# Editing an antibody Fv against a mycobacterial monooxygenase

The target is a monooxygenase from the Mycobacterium ulcerans group: MSAREQHASTTVGIVLMKSEEADGTVAYFTAECPQVRIQDRHTFYLCETEGMIRIPLAEVEEFLGKPLTMSRFLVVMSSYYGRARVEDDAFVITSEMSQLEPASS

The starting Fv, with its heavy (H:) and light (L:) chains each numbered sequentially, is: VH: QVQLQQSGPRLVRPSQTLSLTCAISGDSITTSGVFWSWIRQSPSRGLEWLGRTFYVQTWLNDYAVSVKSRITVNPDTSRNQFTLQLNSVTPEDTALYYCARQTDLDYTEIFDYWGQGTLVTVSS VL: QSALTQPASVSGSPGQSITISCTGTSSDVKKLRSVSWYQQHPDKAPKVLLYDFSKRISGVSSRFSGSKSGNTASLTISGLQAEDQADYHCSSELSPTTWVFGGGTKLTVL

Structure prediction before any mutation:
């Protein structure tokens, strides 16, 4: 059973190109978000979970050891799947399926 | 060279929608890591950032709390431009409106290119 | 009422140095980061001079310098020239999605 089949329903994910910014984000996930599954794919990280990924840039800075702007983060984040938004100091991805309460169509 | 050229009406009546356009040359509106912002300036409020649009697989927006119930910033990729719509205006929305490119420079986000400004008067 | 406070005006004579301050609250020291300075001549859009407190934009004269001490950032203009007469605005990120400008300082060159 592959992760690709799971993300087609309620799984959300993010692809981070290898960089200090990506290493800092992965360190943040490891310390604060144990539900996030991280795969090292050589040139990038694939990070996945169910429902929601929330990346507060101010907290990632603590793991990076230097400032992190949204602009710089978005250059490192090469793709995602789910519904994305920027919400106060965080990049957030939610499942489209879990967010679609009762809607008939 | 990046240039931002503004256009739009200079007089808007109260309760109507203020609508301005910013055309981009020398850069692409879909450039990764770049944000396309609207900023206004008035004697009472000084410079005030209003909101932005940016492209990451899809178009996203970020709006200042003070206006987020009334503002929409829309891209037009085919014309390489973006628009400001501010609904339900009052005379307090009278200001000099600027579009600006917002980007990262050495871990600092700056507004490095600005349009020429459009003075919009909200009056009956 | 801005989170960044600037003096309303400063003045100096040609050849002198002046300093314009930009102050946040003590709780804003962590948020008073990446301060940038903008020059605005009458009827013109602002133009960025400095970023990250002290780094100059390419082409900006070394007469413009910046510093930070505690929760105060400062812009210093040395060797004042008539063309320096303008409004000066500081800006900062309070969060990755929130930008604030100081109230602006009118510099008069006597």
């Amino acid at each position: 059973m592959s992760a690709r089949e799971q993300h087609a329903s309620t799984t959300v994910g993010i692809v981070l190109m290898k960089s200090e910014e990506a290493d800092g984000t992965v360190a943040y996930f490891t310390a604060e978000c144990p539900q996030v599954r991280i795969q090292d794919r050589h040139t990038f990280y694939l990070c996945e979970t169910e429902g929601m990924i929330r990346i507060p840039l101010a907290e990632v800075e603590e793991f990076l050891g230097k400032p992190l702007t949204m602009s710089r983060f978005l250059v490192v984040m090469s793709s995602y799947y789910g519904r994305a938004r920027v919400e106060d100091d965080a990049f957030v991805i939610t499942s489209e399926m879990s967010q679609l309460e009762p809607a008939s169509s | 060279q990046v240039q931002l050229q503004q256009s739009g009406p200079r007089l808007v009546r109260p309760s109507q929608t203020l609508s301005l356009t910013c055309a981009i040359s020398g850069d692409s509106i879909t450039t990764s890591g770049v944000f396309w912002s609207w900023i206004r300036q008035s004697p009472s409020r000084g410079l005030e950032w209003l909101g932005r649009t940016f492209y990451v697989q899809t178009w996203l927006n970020d709006y200042a709390v003070s206006v987020k119930s009334r503002i929409t910033v829309n891209p037009d990729t085919s014309r390489n431009q973006f628009t400001l719509q501010l609904n339900s205006v009052t005379p307090e929305d009278t200001a000099l409106y600027y579009c600006a490119r917002q980007t990262d420079l050495d871990y600092t986000e700056i507004f490095d290119y600005w349009g020429q400004g459009t003075l919009v008067t909200v009056s009956s | 009422q801005s989170a960044l406070t600037q003096p309303a005006s400063v003045s100096g004579s040609p050849g002198q140095s002046i300093t314009i301050s930009c102050t946040g609250t003590s709780s804003d020291v962590k948020k008073l980061r990446s301060v940038s300075w903008y020059q605005q001549h009458p009827d013109k859009a602002p133009k960025v001079l400095l970023y990250d407190f002290s780094k100059r934009i390419s082409g900006v004269s070394s007469r413009f310098s910046g510093s930070k001490s505690g929760n105060t950032a400062s812009l210093t203009i040395s060797g004042l020239q008539a063309e320096d007469q303008a409004d000066y605005h500081c800006s900062s990120e309070l969060s990755p999605t929130t930008w604030v400008f100081g109230g602006g300082t009118k510099l008069t060159v006597l």

All structures and outcomes here are predicted by a model, not measured in an experiment.

Round 1 tries H:Gln57Ile, and predicted binding is sharply reduced. In CDR-H2, the glutamine rests against target Ser79 and Tyr80 and hydrogen bonds to the Tyr80 backbone. An isoleucine side chain cannot make that bond, which may explain the loss, though the model cannot place it reliably. The starting design remains the template, the best design so far and the base for the next edit.

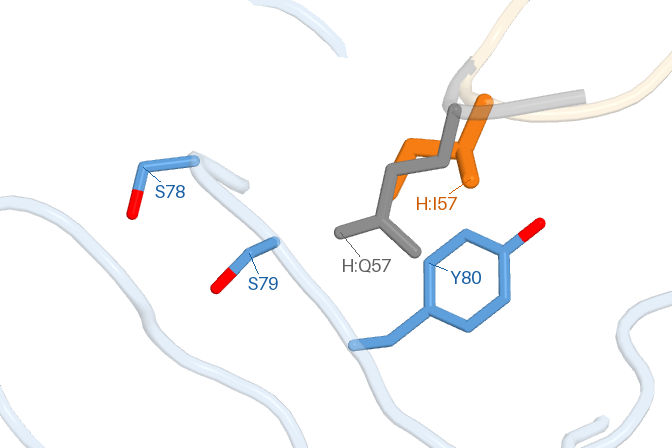
H:Gln57Ile beside target Ser78, Ser79 and Tyr80, with the old side chain in gray, the new one in orange and target residues in blue. The close-ups each come from a single predicted structure, whose polar contacts are dashed; the text goes by what most predictions agree on, which may be fewer bonds.

In round 2, L:Trp99Gln outperforms the template in silico by a wide margin. Neither residue keeps a steady hold on the target from this CDR-L3 position, so the contacts do not explain the gain. The edit joins the template.

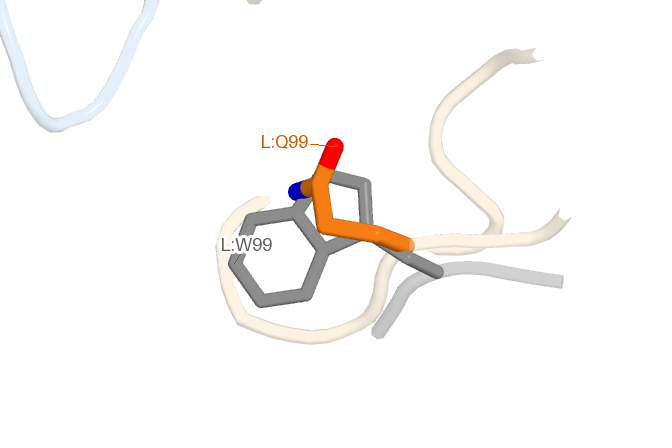
L:Trp99Gln, with no target residue near enough to draw.

Round 3 makes L:Arg33Ala, which the calculation strongly disfavors. This CDR-L1 arginine forms a salt bridge with target Glu61, while the short, neutral alanine has no lasting contact. The charge pair appears important, and a new contact between H:Phe54 and target Val86 does not compensate. The arginine stays.

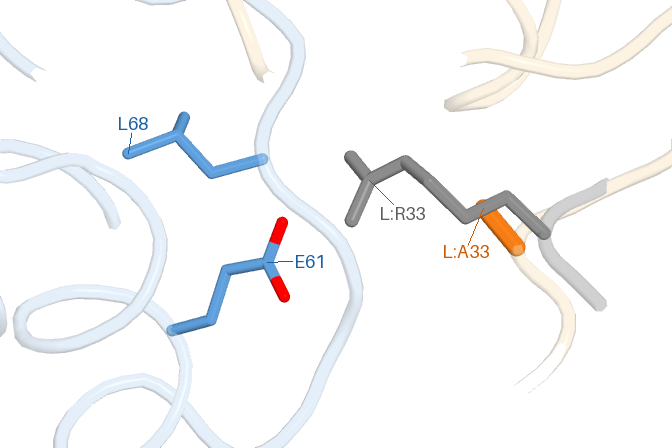
L:Arg33Ala with target Glu61 and Leu68.

Round 4 combines H:Val56Ser + H:Gln57Ile, and the design is far less likely to bind, by the model. In CDR-H2, the serine still meets target Leu74 and the isoleucine meets Ser79, but both positions give up their packing and hydrogen bonds with Tyr80. Hydrogen bonds to target Ser71 also disappear. Given round 1, the isoleucine alone could account for the drop. Neither edit is kept.

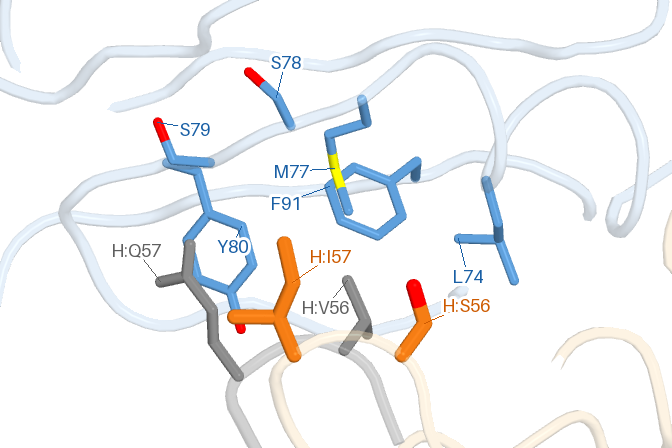
H:Val56Ser + H:Gln57Ile among target residues including Leu74, Ser79 and Tyr80.

With H:Thr58Pro + H:Asp104Glu, round 5 greatly underperforms in silico. The longer glutamate in CDR-H3 keeps the salt bridge to target Arg72 but loses the aspartate's hydrogen bond to Thr69. Proline, like threonine, only grazes the target, yet its neighbor H:Gln57 loses contact with target Ser79 and now bonds to Tyr80 through its own backbone. Proline's rigid ring may distort CDR-H2, but either edit could be responsible, and both are dropped.

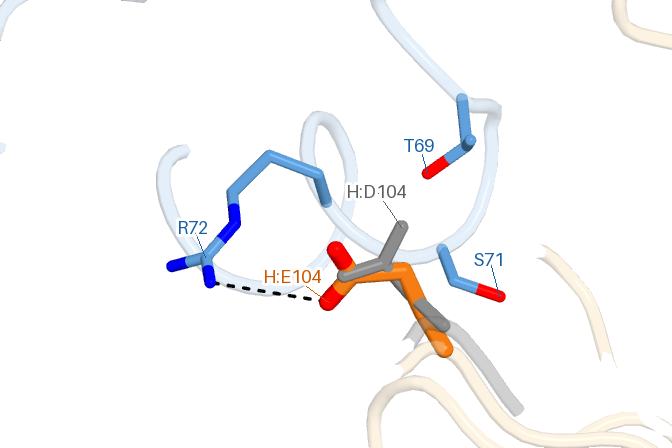
H:Asp104Glu with target Thr69, Ser71 and Arg72.

Round 6 tests H:Gln57Val, and predicted binding falls steeply. The valine has no dependable modelled position, echoing round 1. Both replacements are branched and nonpolar, which suggests that this site needs a polar side chain able to reach the backbone of target Tyr80. The template keeps its glutamine.

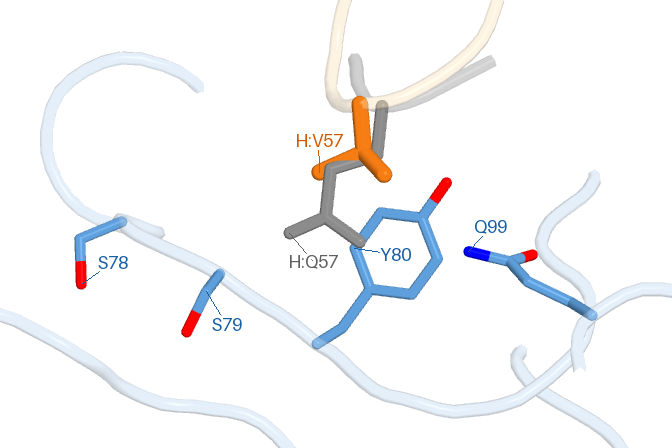
H:Gln57Val with target Ser78, Ser79, Tyr80 and Gln99.

In round 7, H:Thr103Tyr leaves predicted binding essentially unchanged. Either residue only brushes target Ser71 from CDR-H3, so the larger ring seems to find nothing useful to hold. Nearby, H:Glu109 trades its hydrogen bonds with target Ser71 for bonding to Thr69, while the H:Asp104 backbone picks up Ser71. The edit is not adopted.

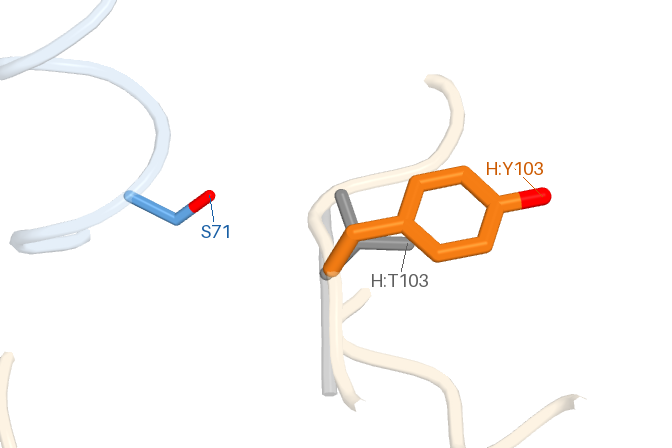
H:Thr103Tyr next to target Ser71.

Round 8 pairs H:Phe54Met + H:Glu109Ser and is heavily disfavored by the calculation. Methionine preserves the CDR-H2 contact with target Leu74. In CDR-H3, the glutamate lies against target Thr69 and hydrogen bonds to the backbone and side chain of Ser71, whereas serine scarcely reaches Thr69. That lost reach is the more visible explanation, although the edits are not separated. The template stands.

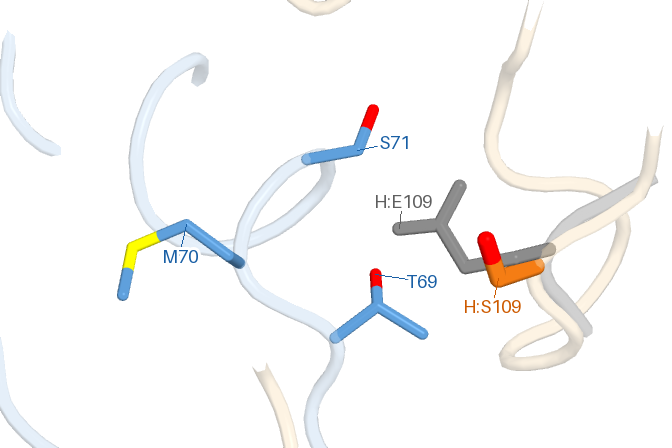
H:Glu109Ser with target Thr69, Met70 and Ser71.

Round 9 introduces H:Glu109Tyr, which makes binding much less likely, by the model. The tyrosine sits against target Thr69 and Ser71 and bonds to the backbone of Met70 and Ser71. Elsewhere, however, H:Gly33 loses its hydrogen bond to target Ser71, H:Phe35 leaves Leu74, and H:Val56 loses its bond to Tyr80. The bulky ring may make its own contacts at the expense of the wider fit. Glutamate is retained.

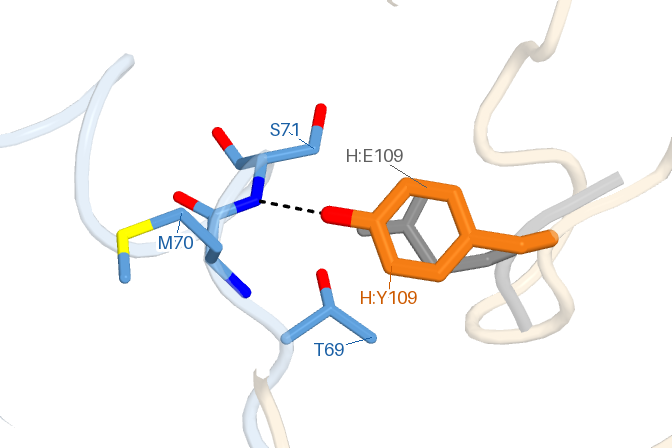
H:Glu109Tyr with target Thr69, Met70 and Ser71.

In round 10, H:Thr108Val falls far behind the template in silico. Both residues only skim target Thr69, so direct contact says little. With a methyl in place of the hydroxyl, H:Gly33 loses its bond to target Ser71, H:Tyr107 leaves Pro67, and L:Thr97 shifts from Val86 to Met70 and Asp89. The threonine may help shape CDR-H3, and it stays.

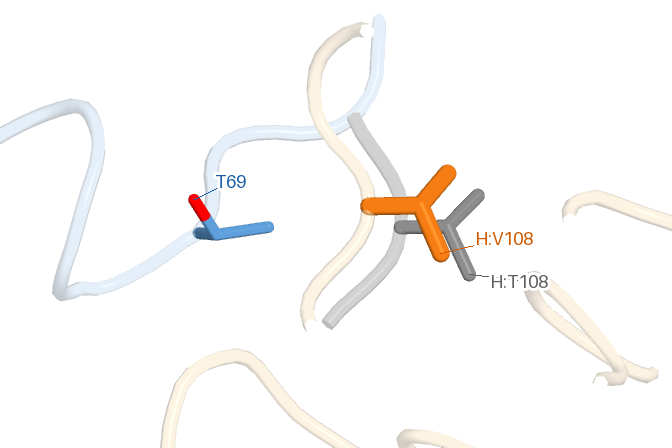
H:Thr108Val next to target Thr69.

Round 11 applies H:Ser32Lys + H:Val56Ala, and predicted binding is improved. In CDR-H1, the serine hardly reaches target Leu74 and Val75, while the long lysine lies against both and hydrogen bonds to the Met77 backbone. The alanine gives up valine's packing on target Leu74 and Tyr80 but keeps the bond from its own backbone to Tyr80. The added reach may help, though neither edit can be credited alone. Both enter the template.

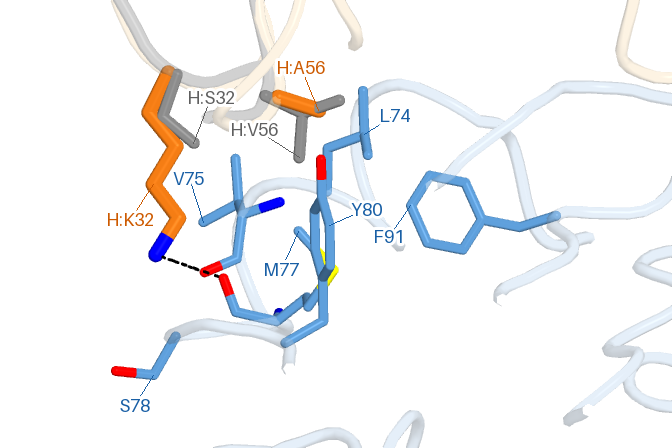
H:Ser32Lys + H:Val56Ala among target residues including Leu74, Val75, Met77 and Tyr80.

Round 12 tries H:Lys32Ile, which performs about as well as the template in silico. Isoleucine holds on to target Val75 but loses Leu74 and the bond to Met77. Lysine's charge and hydrogen bond therefore look dispensable, and nonpolar contact with Val75 may be the useful feature the residues share. The template keeps lysine.

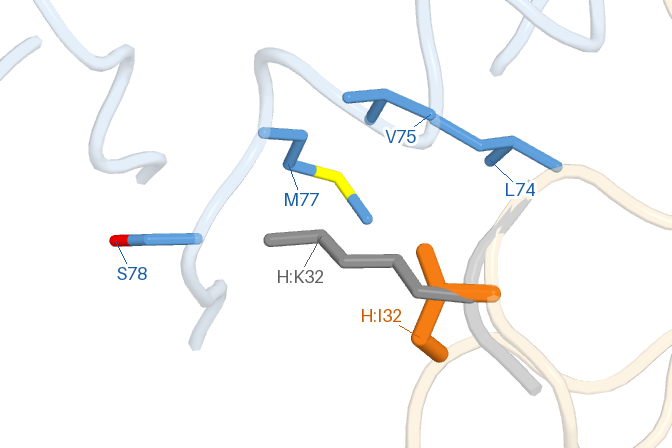
H:Lys32Ile with target Leu74, Val75, Met77 and Ser78.

For H:Tyr107Met in round 13, the calculation shows no real preference. Methionine maintains the CDR-H3 packing against target Lys66 and Pro67, without tyrosine's hydrogen bond to Lys66 or its contact with Arg72. A sizeable, mostly nonpolar side chain appears sufficient here. Tyrosine remains in place.

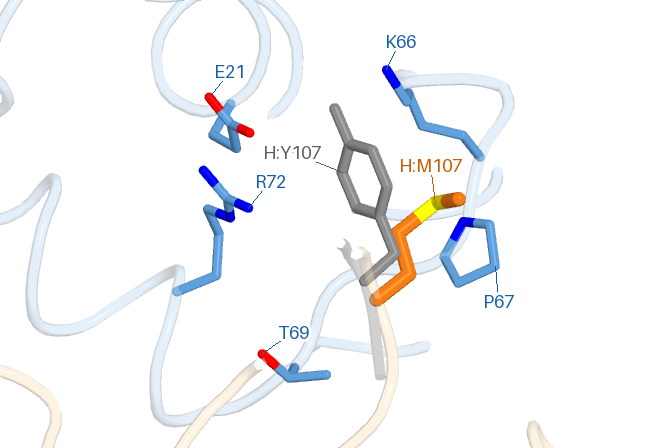
H:Tyr107Met among target residues including Lys66, Pro67 and Arg72.

Round 14 makes H:Thr58Trp, and predicted binding is reduced. The threonine sits at the fringe of target Tyr80 and Ala84, and the much larger tryptophan only grazes Tyr80. The contacts reveal little, but the ring may burden CDR-H2 without adding useful packing. The edit is discarded.

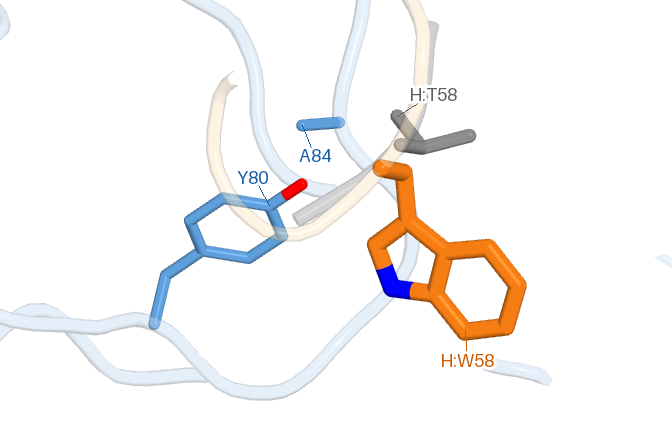
H:Thr58Trp with target Tyr80 and Ala84.

In round 15, H:Phe54Asp is far less likely to bind, by the model. The phenylalanine rests on target Leu74, while the aspartate cannot be placed with confidence. Burying a charge beside a leucine is costly, and methionine's ability to keep this contact in round 8 also fits a nonpolar site. Phenylalanine stays.

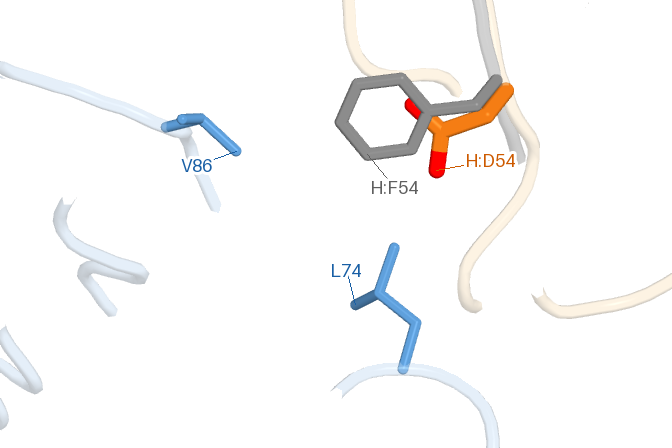
H:Phe54Asp with target Leu74 and Val86.

Round 16 joins H:Leu60Ile + L:Arg33Asn, and predicted binding is greatly reduced. The CDR-H2 isoleucine extends leucine's contact with target Arg85 to Ala84 and Val86. The asparagine, however, loses the salt bridge to target Glu61, and L:Thr97 swaps a hydrogen bond to Asp89 for one to the Asp88 backbone. Round 3 makes the missing arginine the likelier cause. Neither edit carries forward.

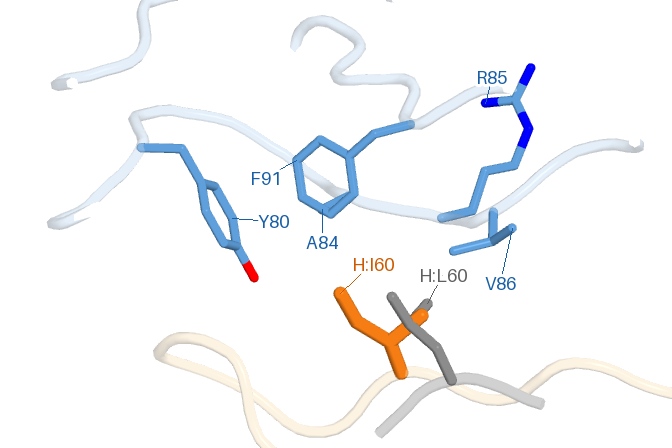
H:Leu60Ile among target residues including Ala84, Arg85 and Val86.

Round 17 tests H:Leu60Phe + H:Asp104Arg, a pair the calculation strongly disfavors. Phenylalanine spreads across target Tyr80, Ala84, Arg85, Val86 and Phe91. The arginine puts a positive charge beside target Arg72, in place of a salt bridge, and loses the bond to Thr69. H:Ala56 also loses its bond to target Tyr80. Repulsion is a plausible cause, though crowding by the ring cannot be excluded. The template is unchanged.

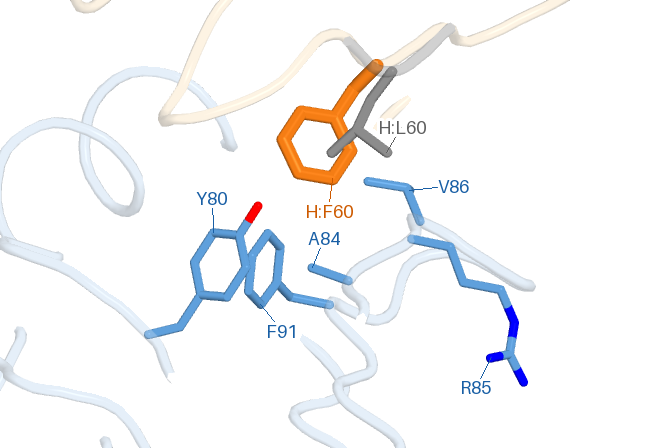
H:Leu60Phe with target Tyr80, Ala84, Arg85, Val86 and Phe91.

In round 18, L:Pro96Tyr outperforms the template in silico. The CDR-L3 proline touches target Leu57 and Asp89. Tyrosine keeps both, extends to Ala58 and Glu61, and hydrogen bonds to Glu61 through its side chain and to Asp89 through its backbone. The gain plausibly reflects a larger surface, a hydroxyl and a backbone NH that proline lacks. The edit is kept.

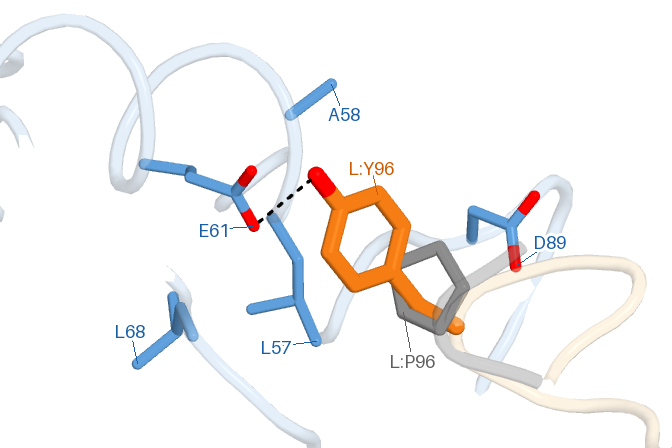
L:Pro96Tyr among target residues including Leu57, Ala58, Glu61 and Asp89.

The best design overall carries H:Ser32Lys + H:Val56Ala + L:Pro96Tyr + L:Trp99Gln. Its predicted binding is greatly improved over the start, and its interface is modelled with confidence.

Its sequence is: VH: QVQLQQSGPRLVRPSQTLSLTCAISGDSITTKGVFWSWIRQSPSRGLEWLGRTFYAQTWLNDYAVSVKSRITVNPDTSRNQFTLQLNSVTPEDTALYYCARQTDLDYTEIFDYWGQGTLVTVSS VL: QSALTQPASVSGSPGQSITISCTGTSSDVKKLRSVSWYQQHPDKAPKVLLYDFSKRISGVSSRFSGSKSGNTASLTISGLQAEDQADYHCSSELSYTTQVFGGGTKLTVL

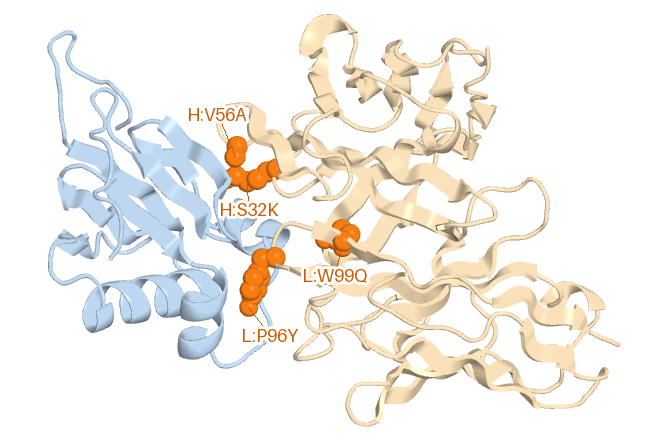
The whole final complex, with the target in pale blue, the binder in pale orange and side chains that differ from the start as orange spheres.

Against this target, the predictions favor matched charges and hydrogen bonds around a nonpolar patch. L:Arg33 supplies a positive partner for target Glu61, and H:Asp104 a negative one for Arg72, although the aspartate is only ever changed alongside another edit. H:Gln57 reaches the backbone of target Tyr80, while H:Glu109 and the H:Gly33 backbone hold Ser71. The rings of H:Phe35 and H:Phe54 cover the patch around target Leu74.

Around that core, the calculation favors L:Tyr96 reaching target Glu61 and Asp89, and lysine or isoleucine at H:32 against Val75, in combination with a small H:Ala56. It accepts tyrosine or methionine at H:107 and strongly prefers glutamine to tryptophan at L:99, for reasons the contacts do not show.

The predictions argue against removing the charge at L:33, putting a branched nonpolar residue at H:57 or an acid at H:54, and probably against a positive charge at H:104. They also disfavor bulky rings at H:58 and H:109, and valine in place of H:Thr108. Extra contact at one position tends to go unrewarded when the design loses a salt bridge or backbone hydrogen bonds elsewhere.